Side-chain swaps in a minibinder against a Streptomyces STAS domain protein

Our target is a STAS domain-containing protein from an unclassified Streptomyces: MSHHEPRRDDASPLPVLAPAGDLDHDSLDPWRTAIDDAVTTHGGLVLDAGGITFADSAFLQVVIATHHAADLRIAALPPGVRRLFAVVGVDTFLNLYATVDDALAAPPSA

We start from this 85-residue minibinder: SNFFLFGPEYSLASIFAHLLVEQYLRQNDEILKRIAKNMVKQGYDIEVIKEKILEDLTKRFGSEEKAEKVLKELMEKIEKLLKEQ

Predicted complex (target, then binder):
């Protein structure tokens, strides 16, 4: 069944979530909930990574899983986190942007 | 090097081990292969990582016997994937 192509009211911008500080196994649960809500409600989100000071494999798992489930855009990765992404090889498929504005300006998938 | 980006207690080897386990258990073969190839590119082979994988699996299953079974399967899977293009 086809849907109308939304051009006005349905073209809402993706929500922006801005986790900050250390993102590890103990600190991620509220962000998992917020991300799940964004995926359910909007089909995606912009993750503003500019305030992240530490990330480990738990954060990596969240972004990988969210990428498979939704339109995930990641903006403003700090140099250390960006280096971690490159070393493990997830930067080759994640949608990375220099700024939140760039991520929001990207066209929705057709 | 810079202490694996996150200091001595958060080694890159541990990060690879946790990611490999998670992608294996989720059956995400494409991403498992990509992470395994990057692990090798960073100078780690699967034998160096396997103790950390066993530690992760033992925590998850609460049983070293079950963890060793899954470790063997995971290592066979990774070896197969690393031989693909």
């Amino acid at each position: 069944m086809s849907h109308h192509e939304p051009r006005r009211d349905d073209a809402s911008p993706l929500p922006v979530l801005a986790p900050a500080g250390d993102l590890d196994h103990d600190s991620l649960d509220p962000w998992r909930t917020a991300i799940d809500d964004a995926v359910t409600t909007h089909g995606g989100l912009v993750l503003d990574a500019g305030g992240i000071t530490f990330a480990d494999s738990a954060f990596l798992q969240v972004v990988i899983a969210t990428h498979h489930a939704a339109d995930l855009r990641i903006a403003a990765l700090p140099p250390g986190v960006r280096r971690l992404f490159a070393v493990v090889g997830v930067d080759t498929f994640l949608n990375l942007y220099a700024t939140v504005d760039d991520a929001l300006a990207a066209p929705p998938s057709a | 090097s810079n202490f694996f980006l996150f200091g001595p207690e958060y080694s890159l080897a541990s990060i690879f081990a946790h990611l490999l386990v998670e992608q294996y258990l989720r059956q995400n073969d494409e991403i498992l292969k990509r992470i395994a190839k990057n692990m090798v590119k960073q100078g780690y082979d699967i034998e160096v990582i396997k103790e950390k994988i066993l530690e992760d699996l033992t925590k998850r299953f609460g049983s070293e016997e079950k963890a060793e079974k899954v470790l063997k399967e995971l290592m066979e899977k990774i070896e197969k994937l690393l031989k693909e293009q």

The site is largely helical. On the target, Leu60, Ile64, Leu84, Val87, Val88 and Phe93 offer nonpolar surface, alongside polar Ser57, Gln61, His68 and Thr92 and a loop at Gly89. The binder covers it mainly with its first two helices. Every structure and binding effect here is predicted from computer-built interfaces, and none is measured.

Round 1. E22R+I31A gives a far poorer predicted binder than the start, which remains the running best. Before the swaps, the binder's Glu22 rests against target Gln61, and its Ile31 lies across target Ile64, His68 and Phe93. Afterwards, the binder cannot be placed reliably. Alanine probably leaves that patch underfilled, but the charge reversal at 22 could also be responsible.

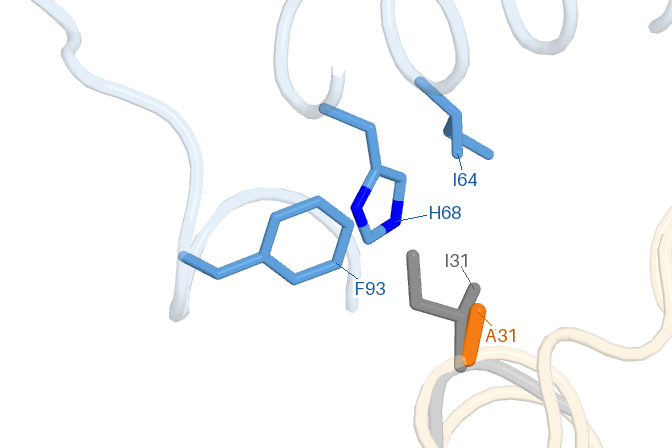
I31A near target Ile64, His68 and Phe93, laid onto the earlier pose, with the old side chain gray, the new one orange and target residues blue. Only one of the repeated predictions is pictured each time, with dashes for its possible hydrogen bonds; the text counts only contacts that most of the models share.

Round 2. F3R is predicted to be beneficial, and it becomes the running best. Position 3 sits in the binder's opening loop, where neither phenylalanine nor arginine keeps a lasting contact with the target. Arginine generally tolerates water better, but the contacts do not explain the gain.

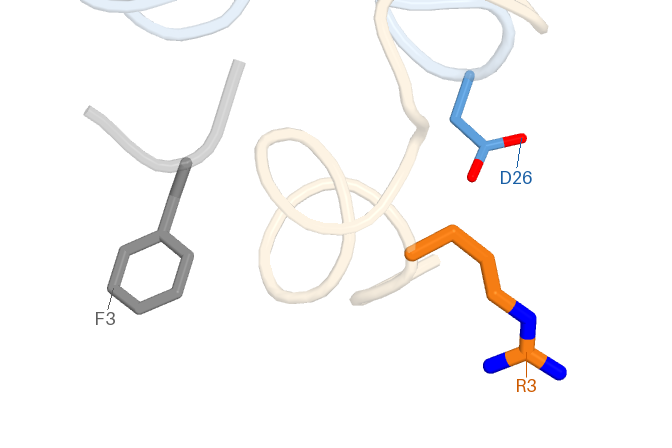
F3R near target Asp26, with the old binder laid onto the new pose.

Round 3. With Q23F+Q42R, the predicted effect is strongly deleterious. In the running best, binder Gln23 on the first helix hydrogen-bonds to target Gln61, while Gln42 on the second leans on target Val87. The variant has no dependable docking position. Phenylalanine cannot form that hydrogen bond, and arginine brings charge beside a nonpolar residue, so either may contribute.

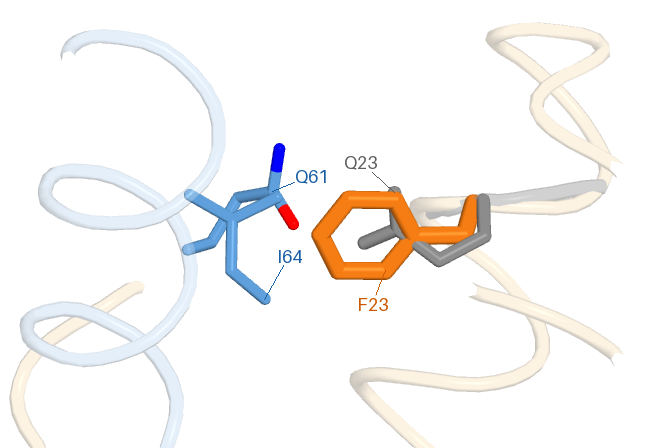
Q23F laid onto the earlier pose, beside target Gln61 and Ile64.

Round 4. N28R makes a poorer predicted binder. Asn28, in the loop between the binder's first two helices, only grazes target His68, whereas arginine lies against both His68 and Ala65. Backbone hydrogen bonds appear elsewhere, but binder Ile15 and Phe16 lose target Leu84 and Val87, respectively, and binder His18 loses its bond to target Ser57. The longer reach seems to cost the first helix some of its fit.

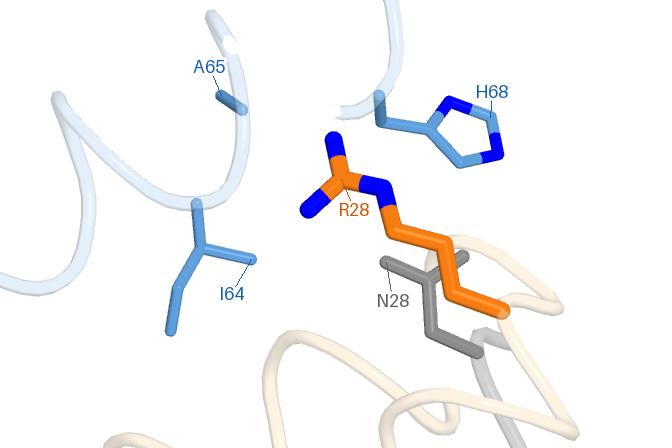
N28R with target Ile64, Ala65 and His68.

Round 5. The pair E22Q+R34E is predicted to be highly deleterious. Binder Arg34, on the second helix, normally hydrogen-bonds to target Thr92 and rests on Phe93, while Glu22 meets target Gln61. With both replaced, the binder's placement is uncertain. A short, acidic side chain may suit the aromatic Phe93 poorly, though we cannot separate that from removing the charge at 22.

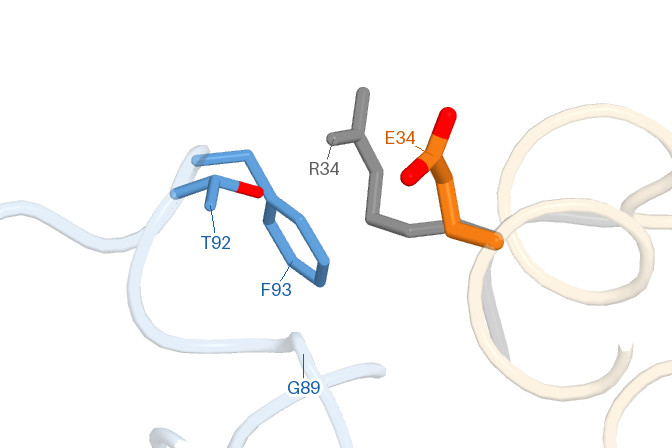
R34E laid onto the earlier pose, near target Gly89, Thr92 and Phe93.

Round 6. S1R+L19T yields a much poorer predicted binder. The binder's first residue has no stable target contact in either form. Its Leu19, however, spans target Ser57, Leu60, Gln61 and Val88. Threonine keeps Val88 and hydrogen-bonds to Gln61, but gives up Ser57 and Leu60. The binder shifts, gaining backbone bonds through Asn38 while losing its bonds to target Ser57 and Thr92. The likely lesson is that new polar contacts cannot replace leucine's nonpolar bulk here.

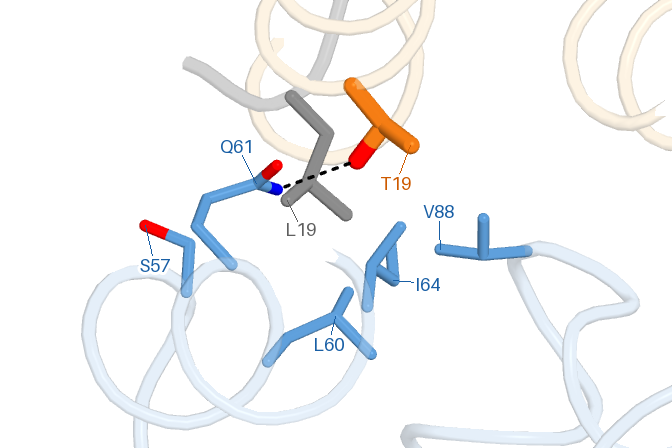
L19T among target Ser57, Leu60, Gln61, Ile64 and Val88.

Round 7. On its own, I35S is predicted to be severely deleterious. Ile35 on the binder's second helix touches target Val88, and with serine there, no trustworthy binding arrangement emerges. That is a large effect for a modest contact, so the isoleucine may also brace the binder's own helices, which a small polar residue would do badly.

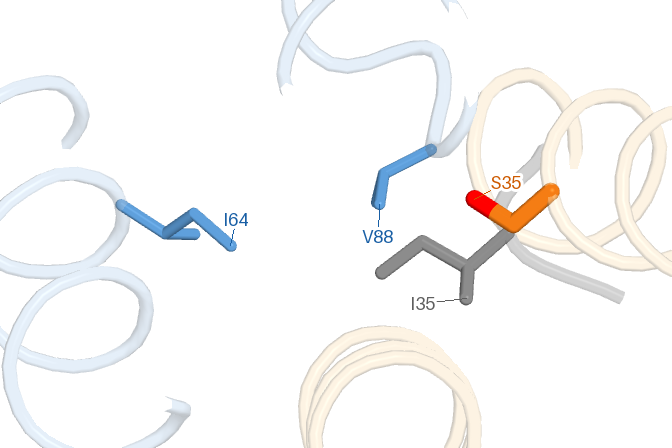
I35S beside target Ile64 and Val88.

Round 8. For R34F, the result is a far poorer predicted binder. The ring keeps arginine's contact with target Phe93 and adds Gly89, but cannot hydrogen-bond to Thr92. One helical turn away, binder Ile31 loses target His68 and Phe93. Perhaps the broad, rigid ring pushes its neighbor off that patch.

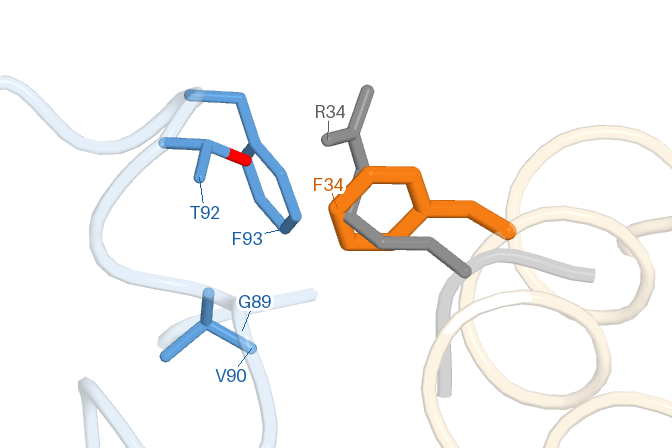
R34F with target Gly89, Val90, Thr92 and Phe93.

Round 9. L12F+H18F, both on the binder's first helix, is predicted to be deleterious. Phe12 adds target Leu84 to leucine's contact with Val87. Phe18 touches target Ser57 and Gln61, but lacks histidine's hydrogen bond to Ser57. Although binder Asn38 gains a backbone bond, Leu19 comes away from target Ser57 and Gln61, and Ile31 from target Ile64. The rings appear to gain surface at their neighbors' expense.

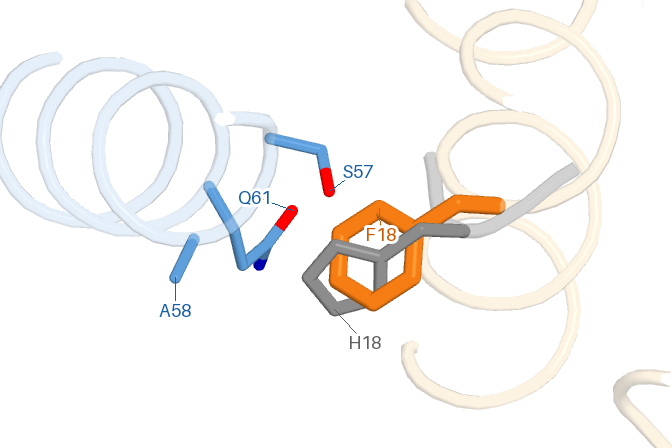
H18F beside target Ser57, Ala58 and Gln61.

Round 10. G7Y+I15E is a much poorer predicted binder than the running best. Gly7, in the binder's opening loop, only brushes target Phe54, while Ile15 on the first helix contacts target Ser57 and Leu84. The variant finds no convincing position on the target. Burying an acid beside a leucine is generally costly, although putting tyrosine in place of a flexible glycine could also disturb the loop.

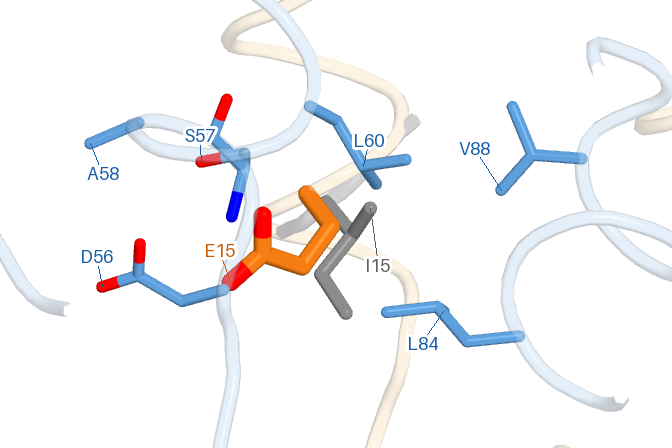
I15E laid onto the earlier pose, near target Ser57, Leu60, Leu84 and Val88.

Round 11. F6P+D56Y is predicted to be beneficial, and both swaps join Arg3 in the running best. At this stage, neither binder position holds a consistent target contact, before or after, and the only change is that binder Leu19 loses target Ser57. Proline may stiffen the opening loop, and Tyr56 may affect the third helix, but the contacts leave the improvement unexplained.

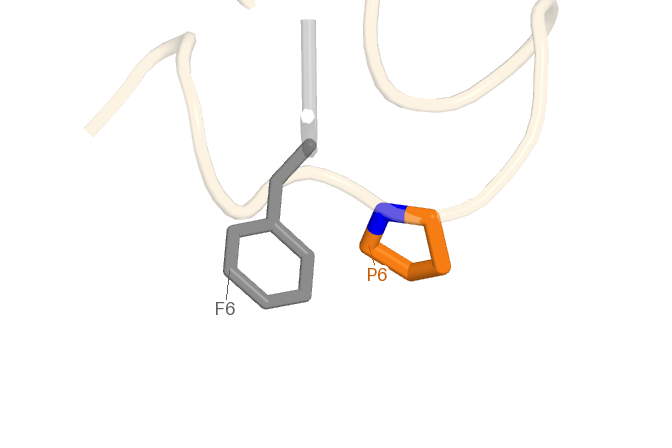
F6P with the old binder laid onto the new pose, and no target residue close enough to draw.

Round 12. The prediction for N28D+N38H is strongly deleterious. In the running best, the binder's loop residue Asn28 sits against target His68, and Asn38 on the second helix fits against target Val88 and Gly89. The variant's docking is too uncertain to read. Histidine may be too bulky so near the target's backbone, or the new charge at 28 may be unwelcome.

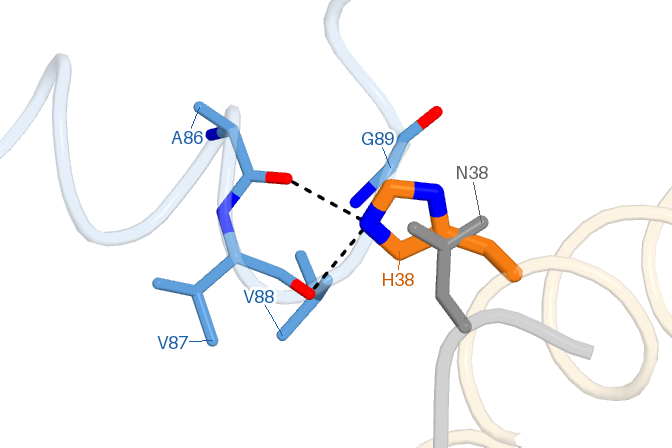
N38H near target Ala86, Val87, Val88 and Gly89.

Round 13. N38Q+Q42K gives a poorer predicted binder. The longer Gln38 keeps target Val88 and Gly89, adds Val87, and hydrogen-bonds to the target's backbone at Ala86 and Val87. Meanwhile, Lys42 scarcely reaches Val87, where glutamine sat snugly, and binder Leu19 loses target Gln61. The added bonds apparently fail to offset the lost packing, though neither swap is tested alone.

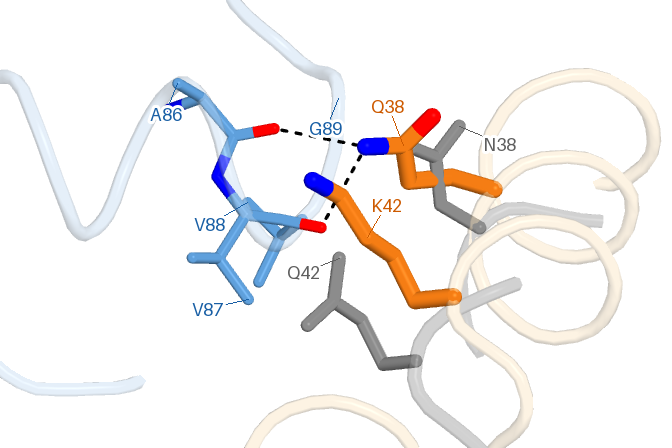
N38Q+Q42K with target Ala86, Val87, Val88 and Gly89.

Round 14. R3H+I15T is predicted to be neutral, so the running best stays as it is. Binder position 3 still has no regular partner on the target. At 15, threonine keeps target Ser57 but lets go of Leu84. Unless the swaps offset each other, that contact looks dispensable, and a small, uncharged, branched residue will do.

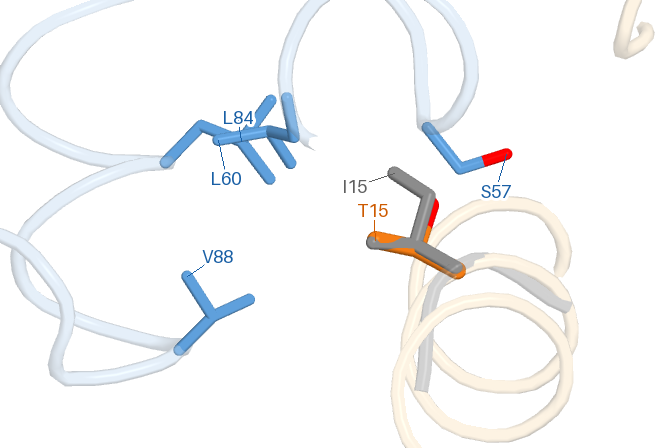
I15T among target Ser57, Leu60, Leu84 and Val88.

Round 15. E22A+I31L turns out to be a far poorer predicted binder. Binder Ala22 still touches target Gln61, while Leu31 keeps target Ile64 and Phe93 but loses His68. The visible change is small for such a drop. Isoleucine's particular branching may matter, or glutamate may supply length and charge that alanine lacks.

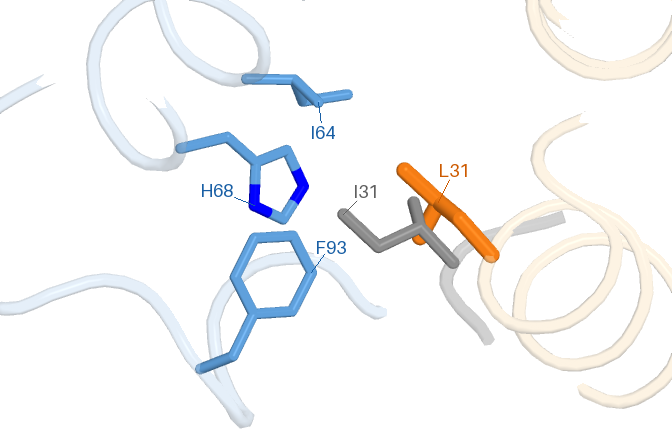
I31L against target Ile64, His68 and Phe93.

Round 16. Together, E22F+I35S are predicted to be highly deleterious. Beforehand, binder Glu22 lies on target Gln61, and Ile35 only skims target Ile64 and Val88. The variant has no reliable placement. Since I35S did the same alone in round 7, we learn little about phenylalanine at 22.

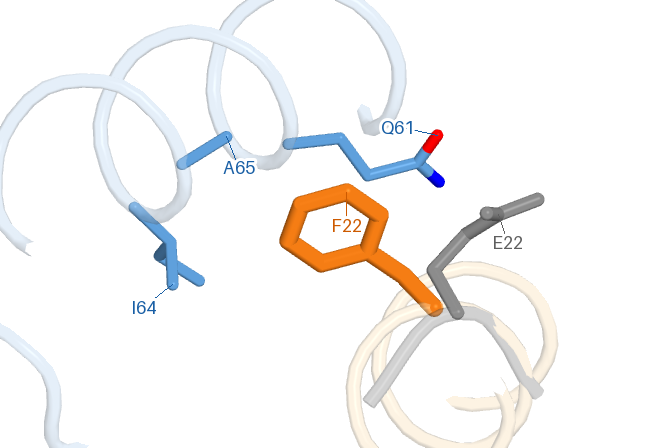
E22F laid onto the earlier pose, near target Gln61, Ile64 and Ala65.

Round 17. G7L+R34I is a better predicted binder and becomes the running best. Binder position 7 makes no lasting target contact with either residue. Ile34 gives up arginine's bond to target Thr92 and settles against Gly89 and Phe93, while binder Ile15 loses target Leu84. Phenylalanine made the same contacts at 34 in round 8, but this time Ile31 keeps its hold. A compact nonpolar residue may therefore fit where a ring crowds, though Leu7 could account for some or all of the gain.

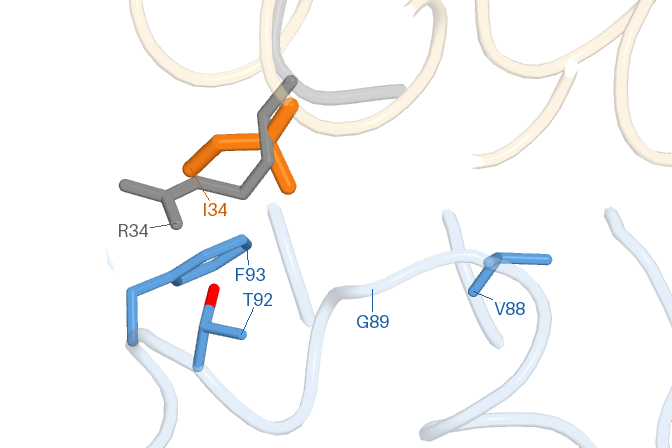
R34I with target Val88, Gly89, Thr92 and Phe93.

The best design overall carries F3R+F6P+G7L+R34I+D56Y. It is a far better predicted binder than the start, with a confidently modelled interface: SNRFLPLPEYSLASIFAHLLVEQYLRQNDEILKIIAKNMVKQGYDIEVIKEKILEYLTKRFGSEEKAEKVLKELMEKIEKLLKEQ

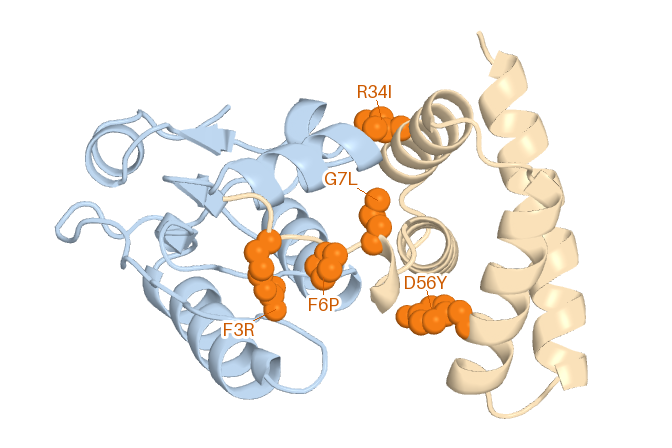
The final complex, with the target pale blue, the binder pale orange and side chains that differ from the start as orange spheres.

So what does this target want? The predictions favor a closely fitted nonpolar center. On the binder's first helix, that means Leu12 and Phe16 at target Val87, and Leu19 across target Leu60, Gln61 and Val88. On the second, it means Ile31 across target Ile64, His68 and Phe93, a compact Ile34 at target Gly89 and Phe93, and isoleucine retained at 35.

Around this center, the predictions favor keeping the binder's polar residues: His18 bonded to target Ser57, Glu22 and Gln23 at target Gln61, Asn28 at target His68, and Asn38 and Gln42 along target Val87 to Gly89. Most of these preferences rest on paired swaps, so they are tentative.

The models argue against serine at binder position 35, phenylalanine at 34 and arginine at 28 and, less certainly, against shrinking 19 or 31 or placing an acid at 15. Extra hydrogen bonds do not rescue designs that lose packing elsewhere. Finally, every predicted gain includes a swap in the binder's opening loop, so positions without a lasting target contact deserve attention too.